Researcher: The target is the phosphocarrier protein HPr: MPQRTVTVGSHLGLHARPAALFVRAVNETGLPVTITRDGQDPVDARSVLAVMAMGAGHNESVTLSCDADDGAEAALDTLAELLASDMDTAPTEA

The starting design is a 65-residue minibinder: SQRELDRAQERRYLGEFQALQRQLAASSSGRERARIKREMDRLDREYLPILEETLARLMREEAAQ

This is the structural model for those sequences.
Amino acid sequence: MPQRTVTVGSHLGLHARPAALFVRAVNETGLPVTITRDGQDPVDARSVLAVMAMGAGHNESVTLSCDADDGAEAALDTLAELLASDMDTAPTEA
Amino acid sequence: SQRELDRAQERRYLGEFQALQRQLAASSSGRERARIKREMDRLDREYLPILEETLARLMREEAAQ
């Protein structure tokens, strides 16, 4: 099962705005992505409340996992890059 | 103000969801755990359209600046 470990780049952590942007990106993949904070059970990355409640702070490590046949590796690479960016100050993709 | 309403909804949904997470962590019953997970799913389904609307509004406001 593909996994990616990344540090959260947003300065205030995965609060509402970066969580919404991340979950939107997850939902756009159409894949069953999960996200895990150190030593905790995986949570559904398609759930914005689960992502917000996870409470990952700036520079905390989180692990993305995806149990899918195709596209999982590319999707996780894209999502990991997004999490590592500062979503609070990142330009909106045009 | 609209921003205060947005924050209040965020606090309500997040607080309720976190309380359910604590209950799930404390639960040893498979049936009770399934019930808690269903409630968590309901909260998420209710909040997702609210948050999407909030984000869309904020993005429109930023674009107008």

Where do they meet?

Modeller: Binder helices 1 and 2 cover a largely hydrophobic patch that includes target Ala16, Ala20, Val48, Leu49, Ala50, Met52 and Ala53. Target Ser47 sits in an adjoining loop, with Arg17 and Arg24 at the edge. All structures and binding effects here are computed, and none is measured.

Researcher: Each round is compared with the incumbent, the best design so far. First come L14Y and E62Q. Leu14 in helix 1 touches target Met52 and Ala53, while Glu62 in helix 2 forms a salt bridge with target Arg17.

Modeller: The pair is predicted to bind more weakly. Tyr14 keeps the same partners, but Gln62 has no lasting contact. Losing the charge pair may be the cost, though neither edit is tested alone.

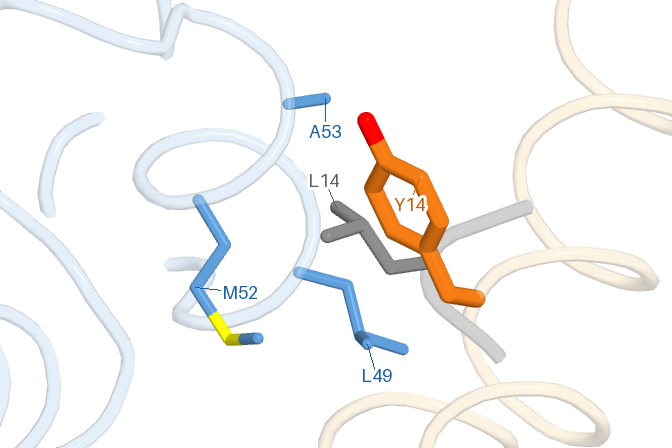
L14Y beside target Leu49, Met52 and Ala53, with the old side chain gray, the new one orange and target residues blue. Dashes in these pictures mark polar contacts in a single prediction; the text follows the consensus of the predictions, so the two can differ.

Researcher: What about F17W with D44K? Phe17 in helix 1 rests on target Leu49, Ala50 and Ala53. Asp44 in helix 2 hydrogen-bonds to target Ser47 and the backbone of Val48 and Leu49.

Modeller: The calculation strongly disfavors them and finds no reliable binding arrangement. Both replacements are larger, so crowding is plausible.

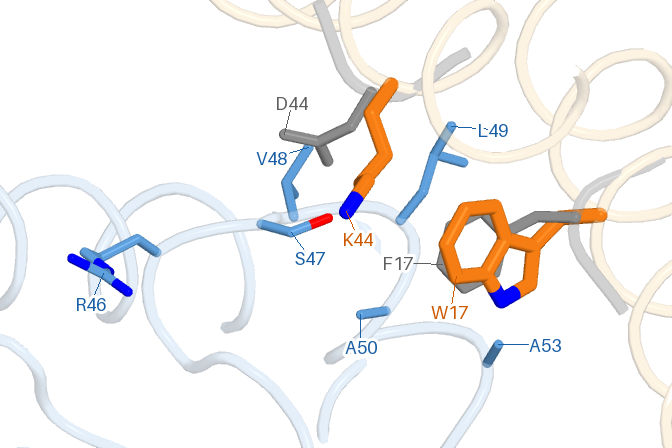
F17W and D44K near target Ser47, Val48, Leu49 and Ala53.

Researcher: And L14Y with D44Q, changing the contacts with target Met52 and Ala53 and the bonds around Ser47?

Modeller: This is expected to reduce affinity sharply. The binder's placement is uncertain, so contacts cannot explain the loss.

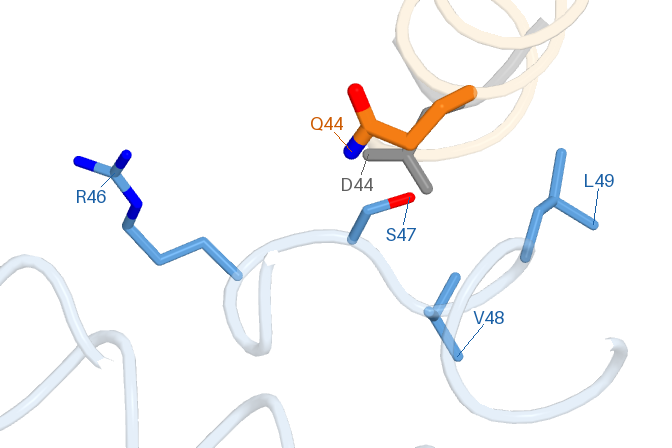
D44Q beside target Ser47, Val48 and Leu49.

Researcher: E10Y replaces a helix 1 glutamate touching target Ala16 and Met52, and D44F replaces the hydrogen-bonding aspartate. What follows?

Modeller: They are predicted to destabilize the complex greatly, leaving no dependable pose. A phenyl ring cannot make the aspartate's hydrogen bonds, which may contribute.

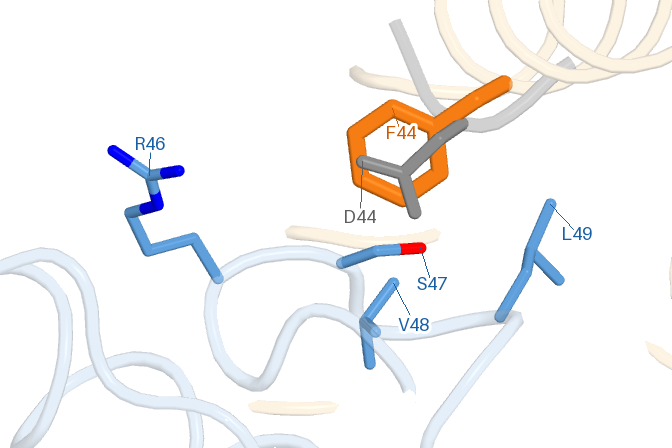
D44F laid onto the incumbent's pose, near target Ser47, Val48 and Leu49.

Researcher: How does F17E fare alone, replacing the ring against target Leu49, Ala50 and Ala53?

Modeller: It is predicted to bind far more weakly, and cannot be placed with confidence. Burying a carboxylate on that nonpolar surface probably strips away its water with little in return.

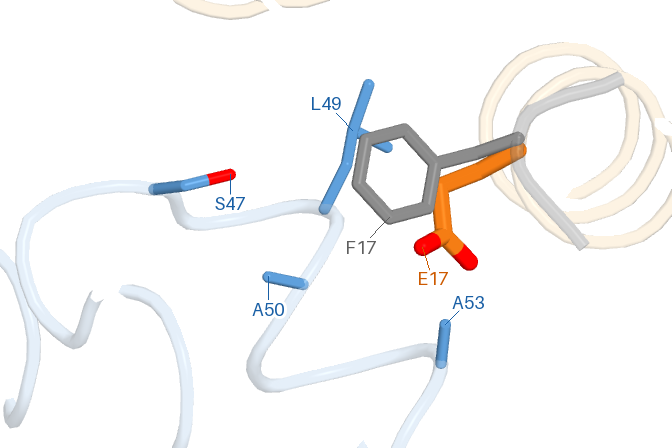
F17E laid onto the incumbent's pose, near target Leu49, Ala50 and Ala53.

Researcher: Now D44Q, at target Ser47, comes with E52D. Glu52 in helix 2 only grazes target Arg24.

Modeller: The calculation disfavors the pair. Asp52 gains a salt bridge to Arg24. Gln44 bonds to target Ser47 and the Leu49 backbone but loses the Val48 bond, suggesting that the longer side chain fits less well.

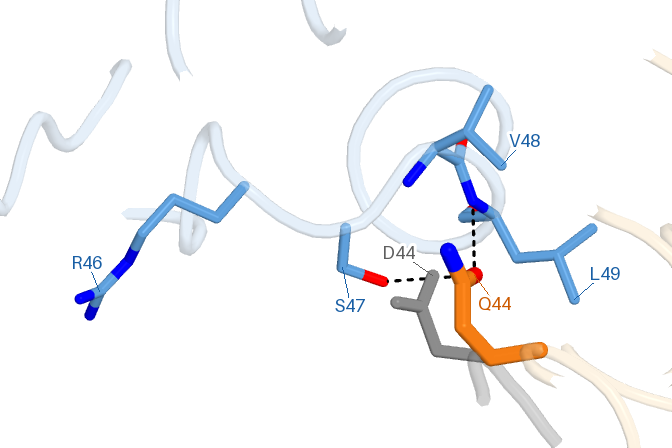
D44Q with target Arg46, Ser47, Val48 and Leu49.

Researcher: What if D44L alone replaces the aspartate bonded to that segment?

Modeller: That is expected to reduce affinity. Leu44 touches target Ser47 and Leu49 but makes none of the old hydrogen bonds, and binder Tyr13 loses its contact with Leu49. Nonpolar packing seems a poor substitute here.

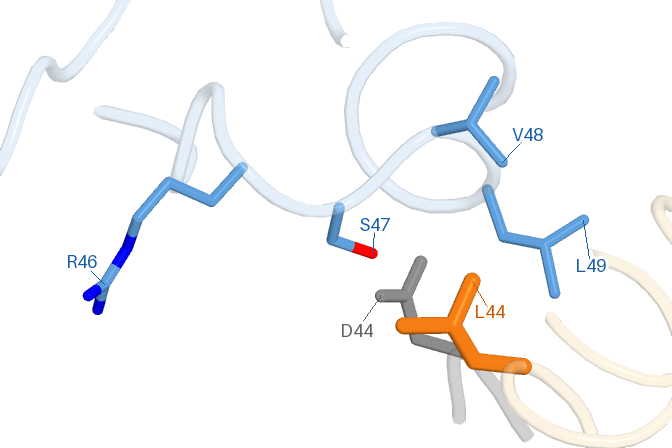
D44L against target Ser47, Val48 and Leu49.

Researcher: And F17L with D44N, changing both the ring over target Leu49, Ala50 and Ala53 and the partner of Ser47?

Modeller: Together they are predicted to destabilize the complex. Asn44 preserves the hydrogen bonds, whereas Leu17 reaches only Leu49. The lost alanine contacts are the likelier cause, though this round does not separate the edits.

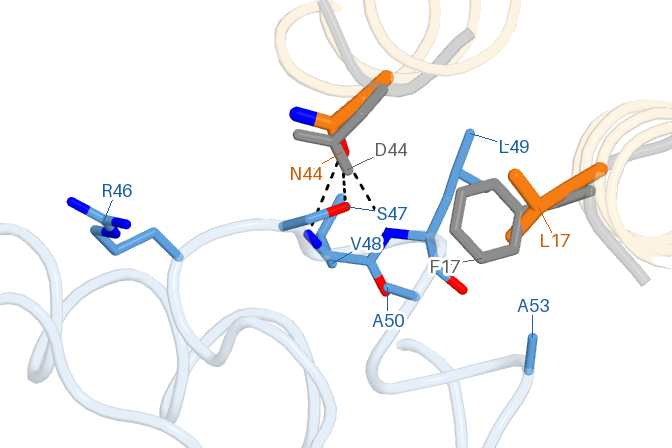
D44N and F17L near target Ser47, Leu49, Ala50 and Ala53.

Researcher: F17A removes that same ring, and L43M changes a helix 2 leucine that just brushes target Leu49. What is the result?

Modeller: The variant is predicted to bind more weakly. Ala17 and Met43 both touch Leu49, but apparently do not make up for the lost packing on target Ala50 and Ala53.

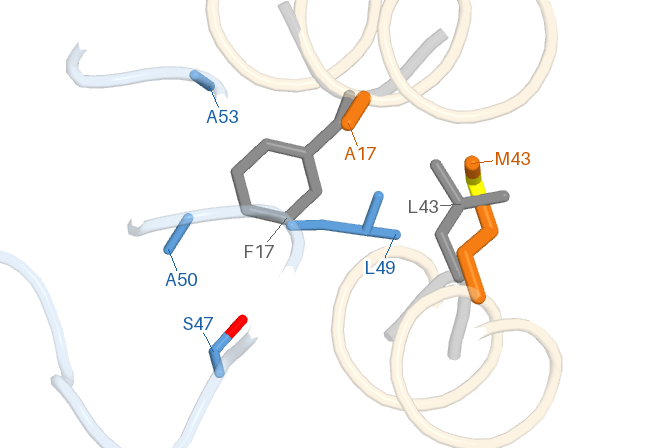
F17A and L43M beside target Leu49, Ala50 and Ala53.

Researcher: What does D44S do in place of the aspartate bonded to target Ser47, Val48 and Leu49?

Modeller: It is expected to enhance affinity greatly, and the variant becomes the incumbent. Ser44 keeps those hydrogen bonds and adds packing against Leu49. Other contacts shift: binder Leu48 meets target Val48, and binder Leu51 moves from Val48 to target Ala16.

A small neutral hydroxyl probably satisfies the site at a lower burial cost than a carboxylate. The gain comes despite binder Asp41 now lying near the target's own Asp44, a like charge.

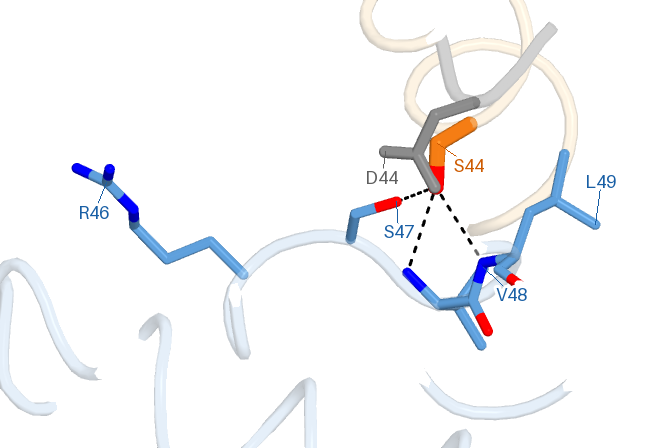
D44S beside target Ser47, Val48 and Leu49.

Researcher: With Ser44 carried forward, what about F17L alone? The ring still covers target Leu49, Ala50 and Ala53.

Modeller: It is strongly disfavored by the calculation. Leu17 retains only the Leu49 contact. This isolates position 17, and suggests that hydrophobicity is not enough without the ring's reach across both alanines, whose small side chains leave room for a flat partner.

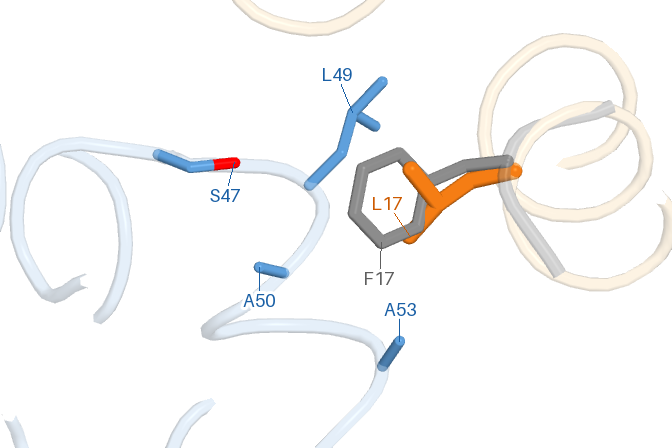
F17L against target Leu49, Ala50 and Ala53.

Researcher: F17Y adds a hydroxyl to that ring, while S44V replaces the serine bonded around target Ser47. How do they compare?

Modeller: They are predicted to destabilize the complex. Tyr17 keeps the ring's partners, while Val44 touches target Ser47 and Leu49 without hydrogen bonding. As with leucine there, the missing bonds are a likely cause, although tyrosine may share the blame.

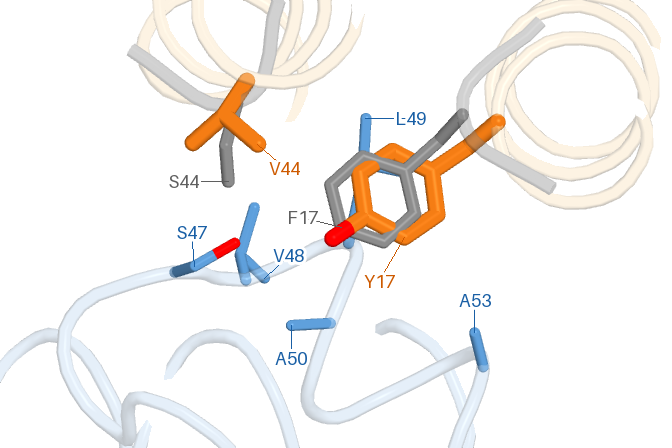
F17Y and S44V near target Ser47, Leu49, Ala50 and Ala53.

Researcher: Next are Y13M and M59S. Tyr13 in helix 1 leans on target Leu49, and Met59 in helix 2 skims target Arg17.

Modeller: Predicted affinity is about the same, so the incumbent stays. Met13 still meets Leu49, and Ser59 has no persistent partner. The contact at 13 may not need a ring.

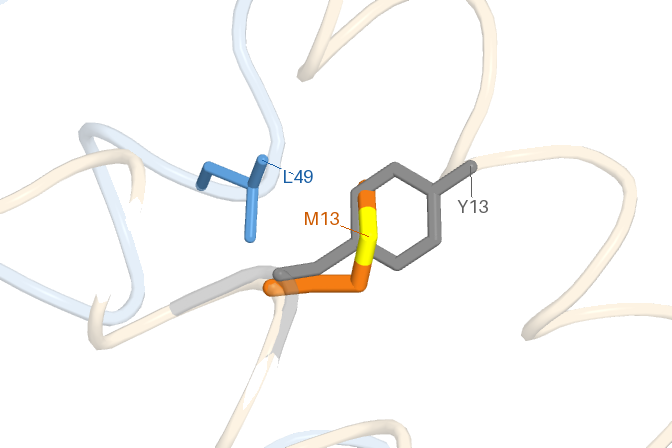
Y13M beside target Leu49.

Researcher: And E53K, at a helix 2 glutamate with no regular target contact?

Modeller: It is expected to leave affinity essentially unchanged and is not kept. Lys53 also finds no partner, which probably explains why reversing the charge matters so little.

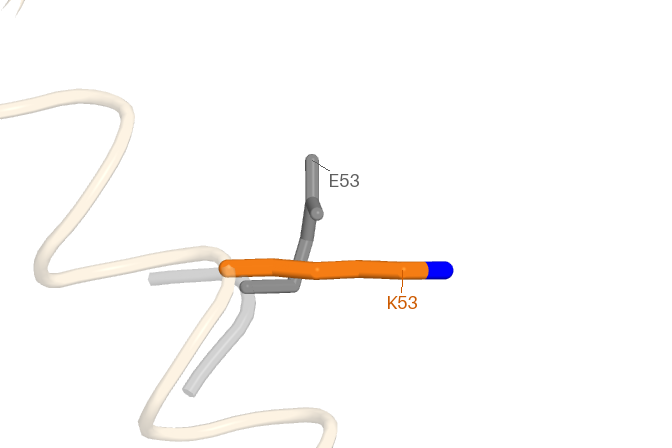
E53K, with no target residue close enough to be drawn.

Researcher: What about F17W with L48P? Phe17 covers target Leu49, Ala50 and Ala53, and Leu48 in helix 2 touches target Val48.

Modeller: The variant is predicted to bind far more weakly, with no trustworthy pose. Proline may disrupt the helix and tryptophan may be too bulky, but their effects cannot be separated.

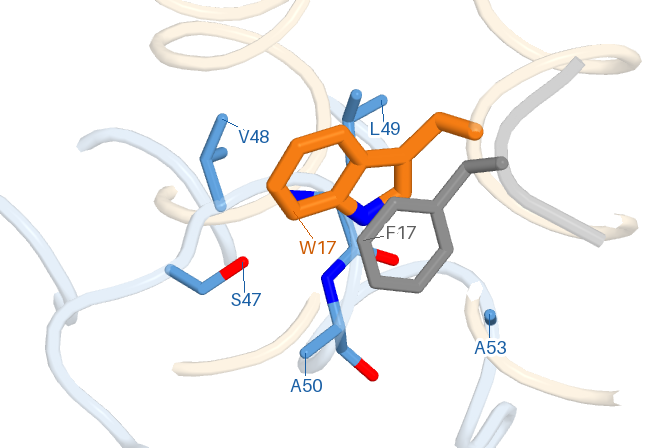
F17W laid onto the incumbent's pose, near target Leu49, Ala50 and Ala53.

Researcher: How about L43S and E52L? Leu43 hardly reaches target Leu49, while Glu52 forms a salt bridge with target Arg24 in this incumbent.

Modeller: They are predicted to stabilize the complex, and both are carried forward. Ser43 remains marginal to the interface. Leu52 gives up the salt bridge and lies against target Ala20 and Arg24. Covering the alanine and the arginine's hydrocarbon stem may be worth more than an exposed charge pair, but the credit belongs to the edits jointly.

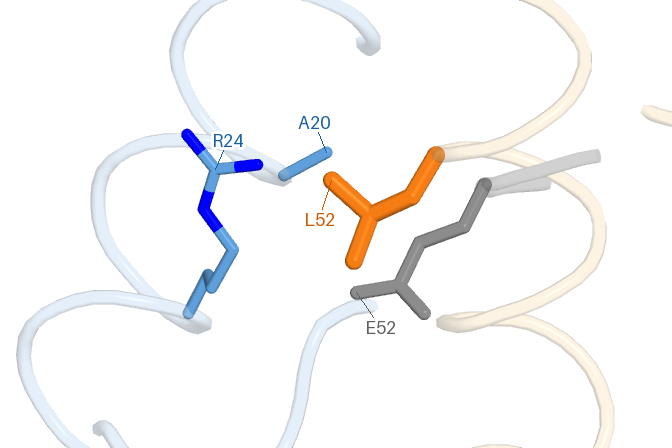
E52L beside target Ala20 and Arg24.

Researcher: And L55T with L58Q, both in helix 2? Leu55 now rests against target Arg17, and Leu58 has no settled contact.

Modeller: This variant is predicted to bind more tightly and becomes the incumbent. Thr55 keeps the Arg17 contact, and Gln58 only grazes that arginine. The contacts hardly explain the gain; polar side chains may simply suit this charged edge.

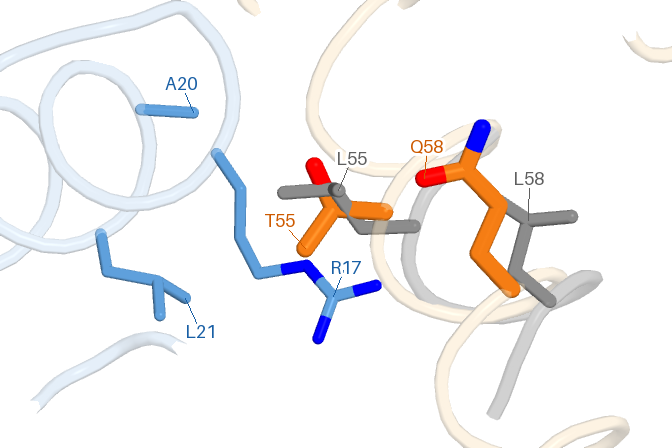
L55T and L58Q near target Arg17, Ala20 and Leu21.

Researcher: Which design is best overall?

Modeller: The one carrying L43S, D44S, E52L, L55T and L58Q: SQRELDRAQERRYLGEFQALQRQLAASSSGRERARIKREMDRSSREYLPILLETTARQMREEAAQ

It is predicted to bind far more tightly than the start, and its interface is modelled with confidence.

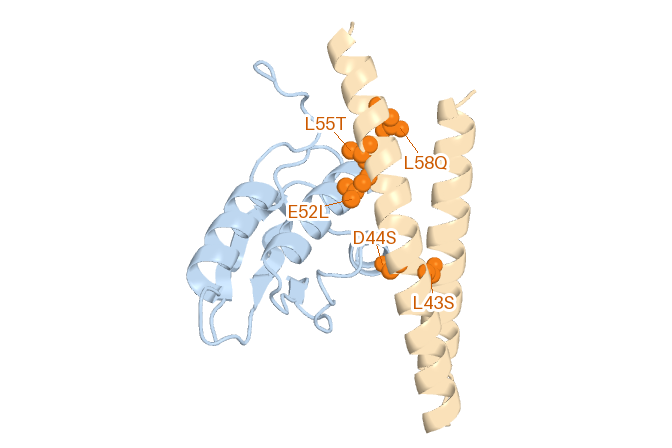
The final complex, with the target pale blue, the binder pale orange and side chains that differ from the start as orange spheres.

Researcher: What does this target want from a binder?

Modeller: Above all, the predictions favor phenylalanine at binder position 17, spanning target Leu49, Ala50 and Ala53, and a small hydrogen-bonding serine at 44, meeting target Ser47 and the Val48 and Leu49 backbone.

Around these, binder Tyr13, Leu14 and Tyr47 cover the area of target Leu49 and Met52, while leucines at 48, 51 and 52 gather around target Ala20. Near target Arg17, the favored design is polar, with Thr55, Gln58 and a salt bridge from Glu62, though that evidence comes from paired edits.

The predictions argue against charge or smaller side chains at 17, and against long or purely nonpolar ones at 44. Tryptophan at 17 and proline at 48 appear only in strongly disfavored pairs, so both warrant caution.